# Side-chain replacements in a nanobody designed against a DUF6817 protein

The target was a bacterial DUF6817 domain-containing protein, and its sequence may represent a single domain of that protein.

Target sequence: MEARPILSAASGPLTTLLHHLGAAGVTHSGRTLLEHLAGTAALLRQWGCSEHVAAAGMYHSIYGTNAFSFACQSPQLREEIVAAIGREAEHLVYLFAISHRPSAWLTAFHEGSVVSRLDGSRHPVTGEQLRELIAIECANLVEQGAVAGFVEALLKLPASHRQALISAEVHEGIIQLTEERTK

The binder was a 126-residue nanobody, numbered here sequentially along its chain.

Starting design: QVQLQESGGGLVQAGGSLRLSCAASERTSSILLMGWFRQGPGKEREFAAAITWSDGSTYYADSVKGRFTISRDNDKNTVYLQMNSLKPDDTAVYYCAALTLGRDSEFYDLFLRLYWGQGTQVTVSS

The site comprised several helices and adjoining loops. Target residues P13 to A24 offered a largely nonpolar surface to the starting binder's framework, CDR1 and CDR2, while CDR3 reached further, to target residues including L33, G64, R101 and L141. All structures and binding effects were computed, not measured, and may be mistaken.

## 1. Y59R and F107Y

When introduced into the starting binder, Y59R and F107Y were predicted to improve binding. In CDR2, R59 lay against target H20 and A23 as the tyrosine had, but its hydrogen bond went to the backbone of A23 instead of A24. In CDR3, Y107 kept the contact with target H100 and added packing and a backbone hydrogen bond with target R101. Binder F111 also reached target S61. Either replacement could have supplied the gain, and both entered the running best.

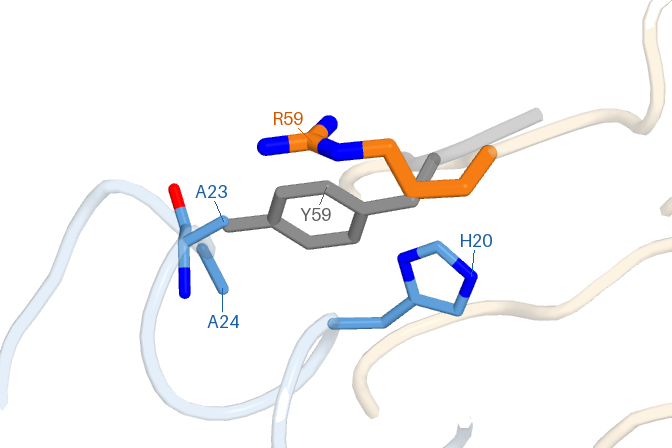
Y59R is shown with target H20, A23 and A24, with the old side chain gray, the new one orange and target residues blue. Dashes in these pictures mark polar contacts in a single prediction; the text goes by what most predictions agree on, which may be fewer bonds.

## 2. Y108D and L110F

In this model, Y108D and L110F appeared to leave the binder no better or worse at binding. Both lay in CDR3. D108 retained the backbone hydrogen bond to target Q144 but lost the ring's contacts with target L141 and A146. F110 touched target L33 as well as H36, but lacked the leucine's backbone hydrogen bond to target S61.

Binder R103 and D104 gained hydrogen bonds to target Q144 and T65, respectively, while binder F111 lost contact with target S61 and T65. Gains and losses may have cancelled, and the running best was unchanged.

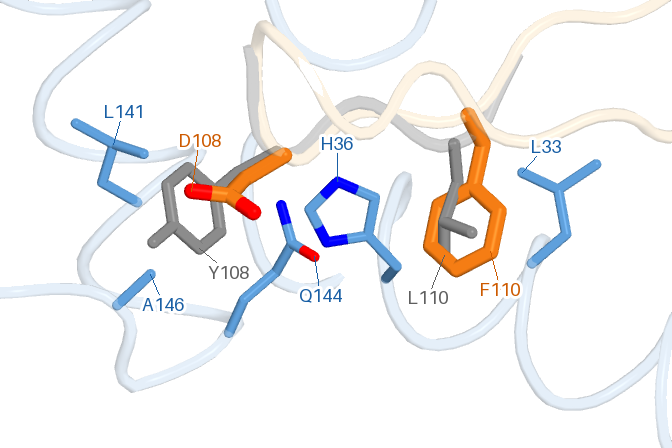
L110F and Y108D are shown with target L33, H36, L141, Q144 and A146.

## 3. L110P and L114F

Within the binder, the L110P and L114F changes decreased predicted affinity, and the variant could not be placed reliably on the target. In CDR3, L110 had touched target H36 and formed a backbone hydrogen bond with target S61, while L114 had rested on target P13 and L14. Proline lacks an amide hydrogen and may have disrupted that bond, or phenylalanine may have been too bulky. Neither was retained.

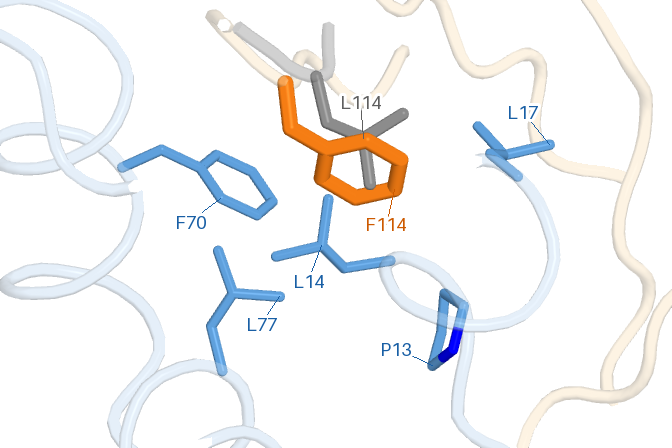
L114F is shown with target P13, L14, L17, F70 and L77.

## 4. T52M and S54E

Introducing T52M and S54E into CDR2 improved predicted binding. T52 had touched only target A24, whereas the longer, flexible methionine also covered target H20 and L21. S54 had only grazed target H28, and E54 made fuller contact with it. Elsewhere, binder F47 reached target L17, and binder Y108 gained a backbone hydrogen bond with target N140. Longer side chains plausibly filled unused space, although their separate contributions were unknown. Both were carried forward.

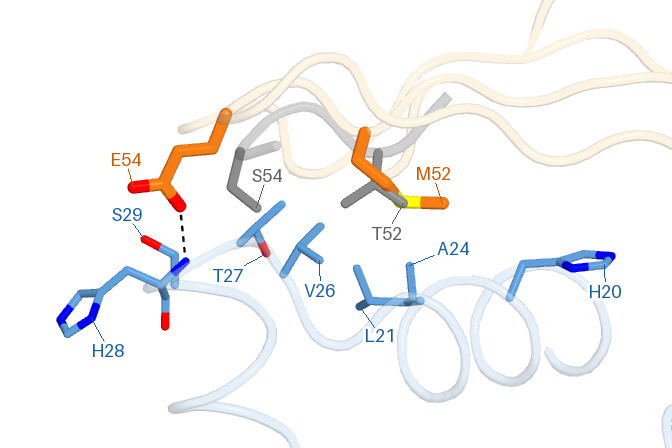
T52M and S54E are shown with target H20, L21, A24 and V26 to S29.

## 5. Y108D and L110Y

In this model, Y108D and L110Y appeared to make the nanobody a better binder. D108 lost target L141 but kept the contact with target A146 and the backbone hydrogen bonds to target N140 and Q144. Y110 lay against target L33 and H36 as leucine had, without the backbone bond to target S61. New hydrogen bonds joined binder E54 to the target S29 backbone, binder R103 to target Q144, and binder D109 to target H60.

The contrast with variant 2 suggested that tyrosine suited this partly polar surface better than phenylalanine, but CDR2 had also changed in between. Both replacements joined the running best.

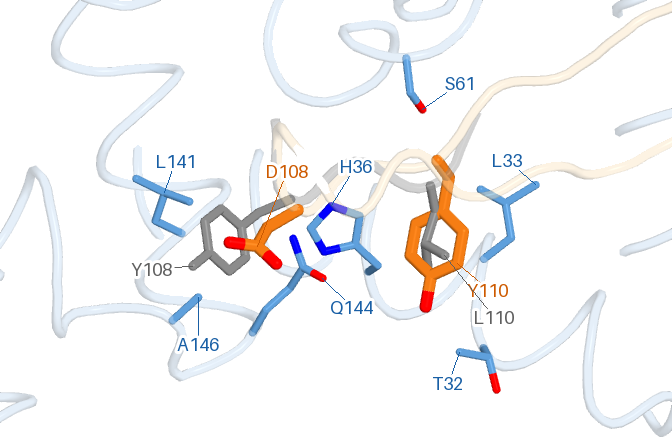
Y108D and L110Y are shown with target T32, L33, H36, S61, L141, Q144 and A146.

## 6. R59S and D109T

The R59S and D109T changes lowered the binder's predicted affinity. S59 preserved the arginine's contact with target H20 and added a hydrogen bond to it. In CDR3, D109 had formed a salt bridge with target R101 and a hydrogen bond with target H60, whereas neutral T109 offered only a hydrogen bond to R101. Binder Y107 gained a backbone bond with target R101, but binder D108 lost target A146. Loss of the charge pair was the likelier cause, though it was not isolated. The variant was set aside.

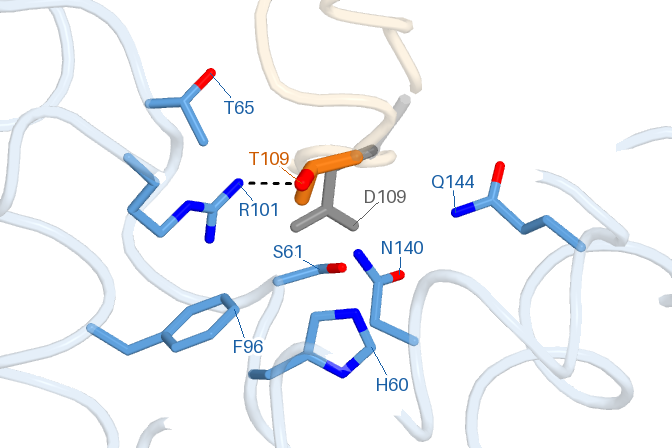
D109T is shown with target H60, S61, T65, F96, R101, N140 and Q144.

## 7. L112P

When introduced alone, L112P was predicted to improve binding. The CDR3 leucine had touched target L33, and proline kept that contact while adding target I62. Binder E54 gained packing and a hydrogen bond with target S29, and binder L101 reached target T32, although binder Y110 lost target L33. The compact ring may have fitted between the two aliphatic side chains while holding the loop in a favorable shape. This variant became the running best.

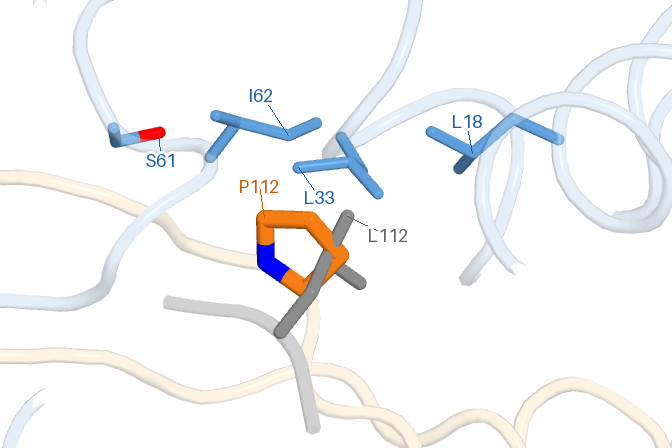
L112P is shown with target L18, L33, S61 and I62.

## 8. D109P

In this model, D109P appeared to leave the binder far worse at binding, with no dependable docked arrangement. D109 had hydrogen-bonded to target H36 and H60 and paired with the positive charge of target R101. Proline's side chain could do neither and may also have distorted CDR3. Together with variant 6, this suggested a need for the carboxylate, and D109 was kept.

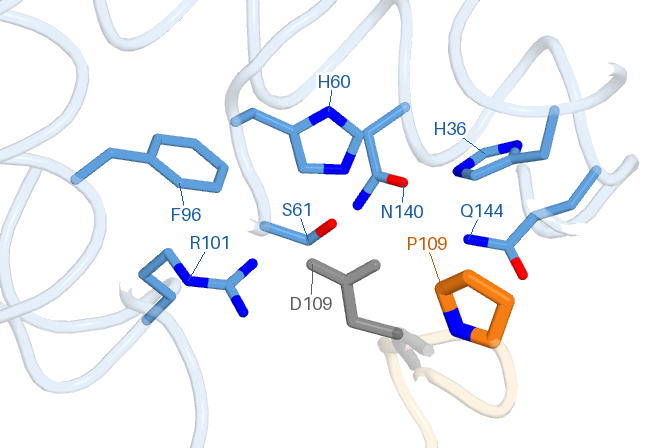
D109P is shown with target H36, H60, S61, F96, R101, N140 and Q144.

## 9. R59Y and L114R

Within the binder, the R59Y and L114R changes greatly decreased predicted affinity, leaving the binding geometry unresolved. R59 had touched and hydrogen-bonded to target H20, and L114 had covered target P13 and L14. Because tyrosine had been accommodated at position 59 in the starting design, suspicion fell mainly on L114R, which brought a charge to a nonpolar patch. The running best stood.

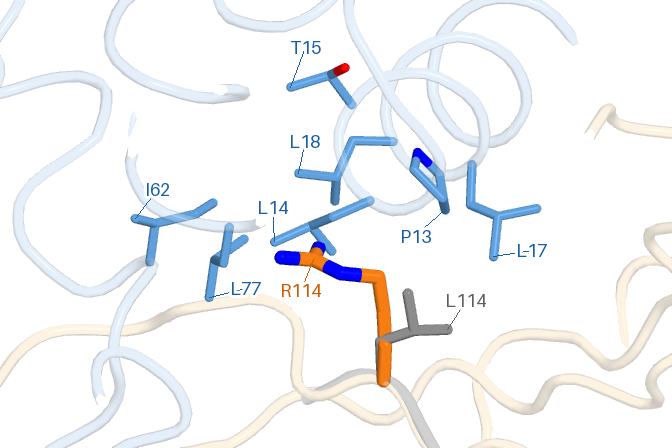
L114R is overlaid on the earlier design's pose, with target P13, L14, T15, L17, L18, I62 and L77.

## 10. E54W and Y110F

Introducing E54W and Y110F was predicted to impair binding severely, and no convincing complex emerged. E54 had lain along target T27, H28 and S29, hydrogen-bonding to the backbone of the last two and to the S29 side chain. Bulky tryptophan was unlikely to reproduce that network. Y110 had contacted target T32, H36 and Q144, with a backbone bond to target S61, and phenylalanine removed its hydroxyl. The effects could not be separated, and both replacements were dropped.

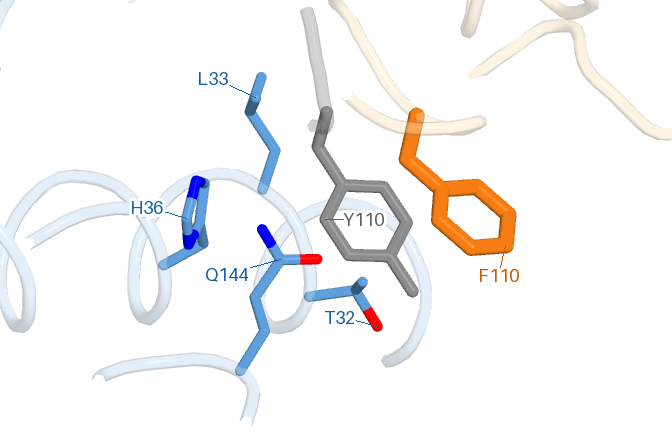
Y110F is overlaid on the earlier design's pose, with target T32, L33, H36 and Q144.

## 11. L101K and Y110F

In this model, L101K and Y110F appeared to make binding much weaker, and the binder's position was uncertain. In CDR3, L101 had nestled against target S29, T32 and L33, where a charged lysine may have been costly to bury. Y110F again removed the hydroxyl from the ring beside target T32, H36 and Q144. Its recurrence cast doubt on it, but it was never tested alone, and phenylalanine had allowed a complex in variant 2. Neither replacement was kept.

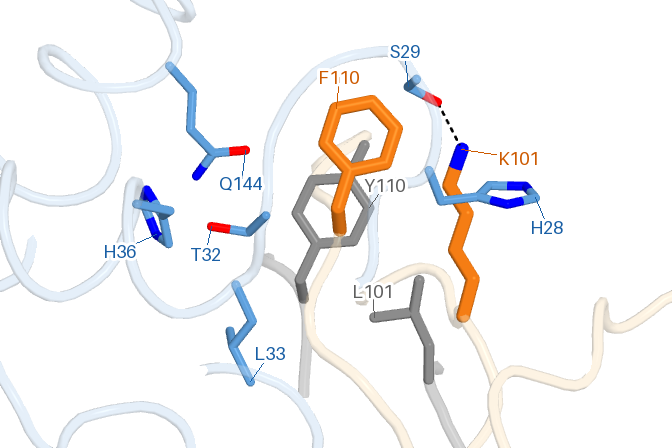
Y110F and L101K are shown with target H28, S29, T32, L33, H36 and Q144.

## 12. L101F and R103S

The L101F and R103S changes in CDR3 sharply reduced predicted affinity and yielded no trustworthy binding mode. Phenylalanine stayed nonpolar but may have crowded target S29, T32 and L33, where leucine had fitted. Serine was probably too short to maintain the hydrogen bond from R103 to target Q144. Either could have been responsible, and the running best was retained.

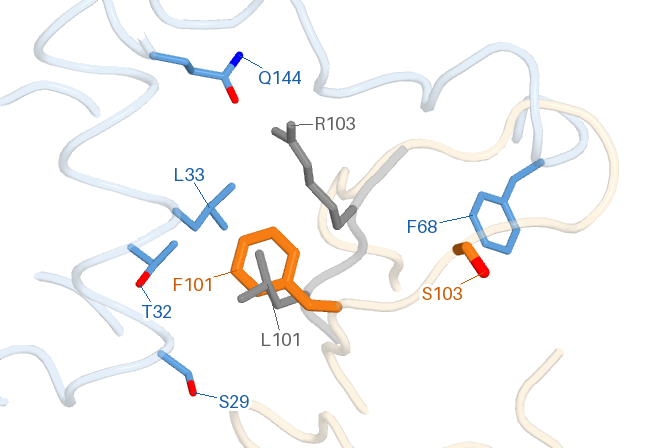
L101F and R103S are overlaid on the earlier design's pose, with target S29, T32, L33, F68 and Q144.

## 13. L99R and P112G

When introduced into this binder, L99R and P112G were predicted to weaken binding greatly, with no well-defined placement on the target. L99, near the start of CDR3, had contacted target L17, an unpromising neighbor for a charged arginine. Glycine removed the ring that had touched target L33 and I62, and probably loosened the loop. Both explanations were plausible, and neither replacement was adopted.

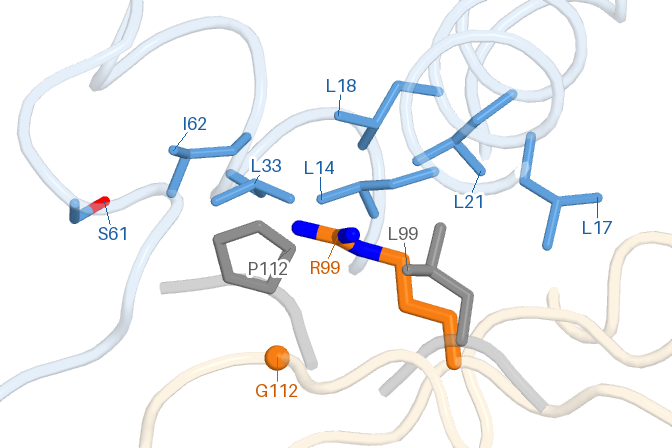
L99R and P112G are overlaid on the earlier design's pose, with target L14, L17, L18, L21, L33, S61 and I62.

## 14. F111Y

In this model, F111Y appeared to leave binding about the same. In CDR3, F111 had touched target S61, G64, T65 and F68. Tyrosine kept only S61 and G64, its hydroxyl found no hydrogen-bond partner on the target, and binder E54 lost its packing against target S29. The contacts did not explain why these losses carried no clear cost. F111 remained in the running best.

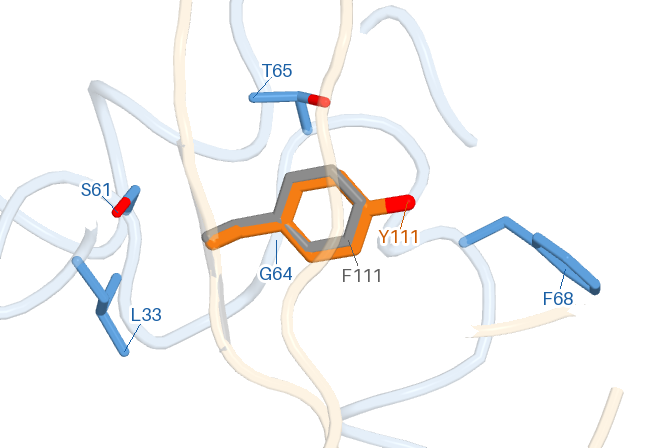
F111Y is shown with target L33, S61, G64, T65 and F68.

## 15. A50Y and Y107I

Within the binder, the A50Y and Y107I changes caused a large fall in predicted affinity, and the complex could not be modelled with confidence. A50 in CDR2 had made no consistent target contact, but a large ring there may have displaced neighboring side chains. Y107 had lain against target T65, N66 and R101 and hydrogen-bonded to N66. Isoleucine offered neither its flat surface nor its hydroxyl. The cause was not isolated, and both were discarded.

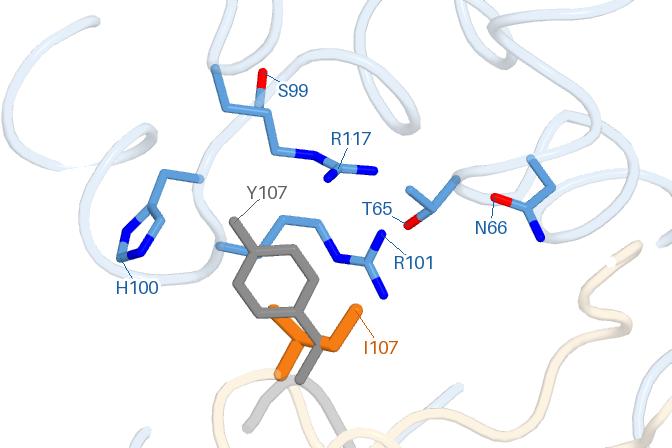
Y107I is shown with target T65, N66, S99, H100, R101 and R117.

## Final design and interface preferences

Variant 7 was the best overall, carrying T52M, S54E, Y59R, F107Y, Y108D, L110Y and L112P. It was predicted to bind far better than the starting design, with a confidently modelled interface.

Final design: QVQLQESGGGLVQAGGSLRLSCAASERTSSILLMGWFRQGPGKEREFAAAIMWEDGSTRYADSVKGRFTISRDNDKNTVYLQMNSLKPDDTAVYYCAALTLGRDSEYDDYFPRLYWGQGTQVTVSS

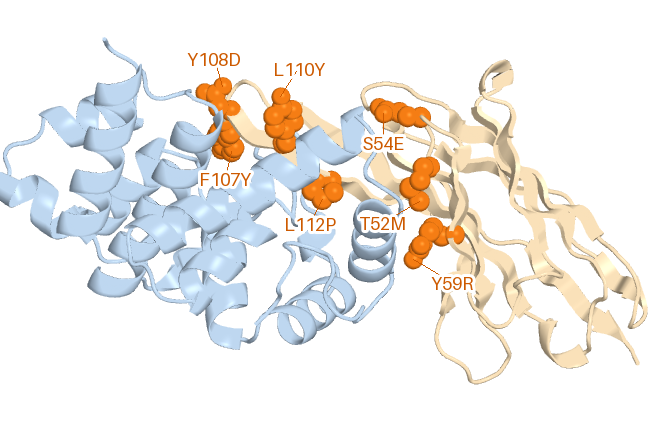
The final complex is shown with the target pale blue, the binder pale orange and side chains that differ from the start as orange spheres.

The predictions favored nonpolar coverage of target P13, L14, L17 and L21, supplied by binder L32, L33, F37, F47, M52, L99, L114 and W116. Around target L33, they favored leucine at binder position 101 and proline at 112. Position 111 accepted either phenylalanine or tyrosine.

On the polar surfaces, they favored a carboxylate at binder position 109, facing target H36, H60 and R101. The preferred design also placed E54 along target T27 to S29, R59 at target H20, Y107 at target N66, and R103, D108 and Y110 around target Q144, although these were tested only in pairs of replacements.

The clearest change to avoid was proline at binder position 109. With less certainty, the predictions also disfavored threonine there, positive charges at 99, 101 and 114, bulky rings at 50, 54, 101 and 114, proline at 110, glycine at 112, and loss of the polar groups at 103, 107 and 110.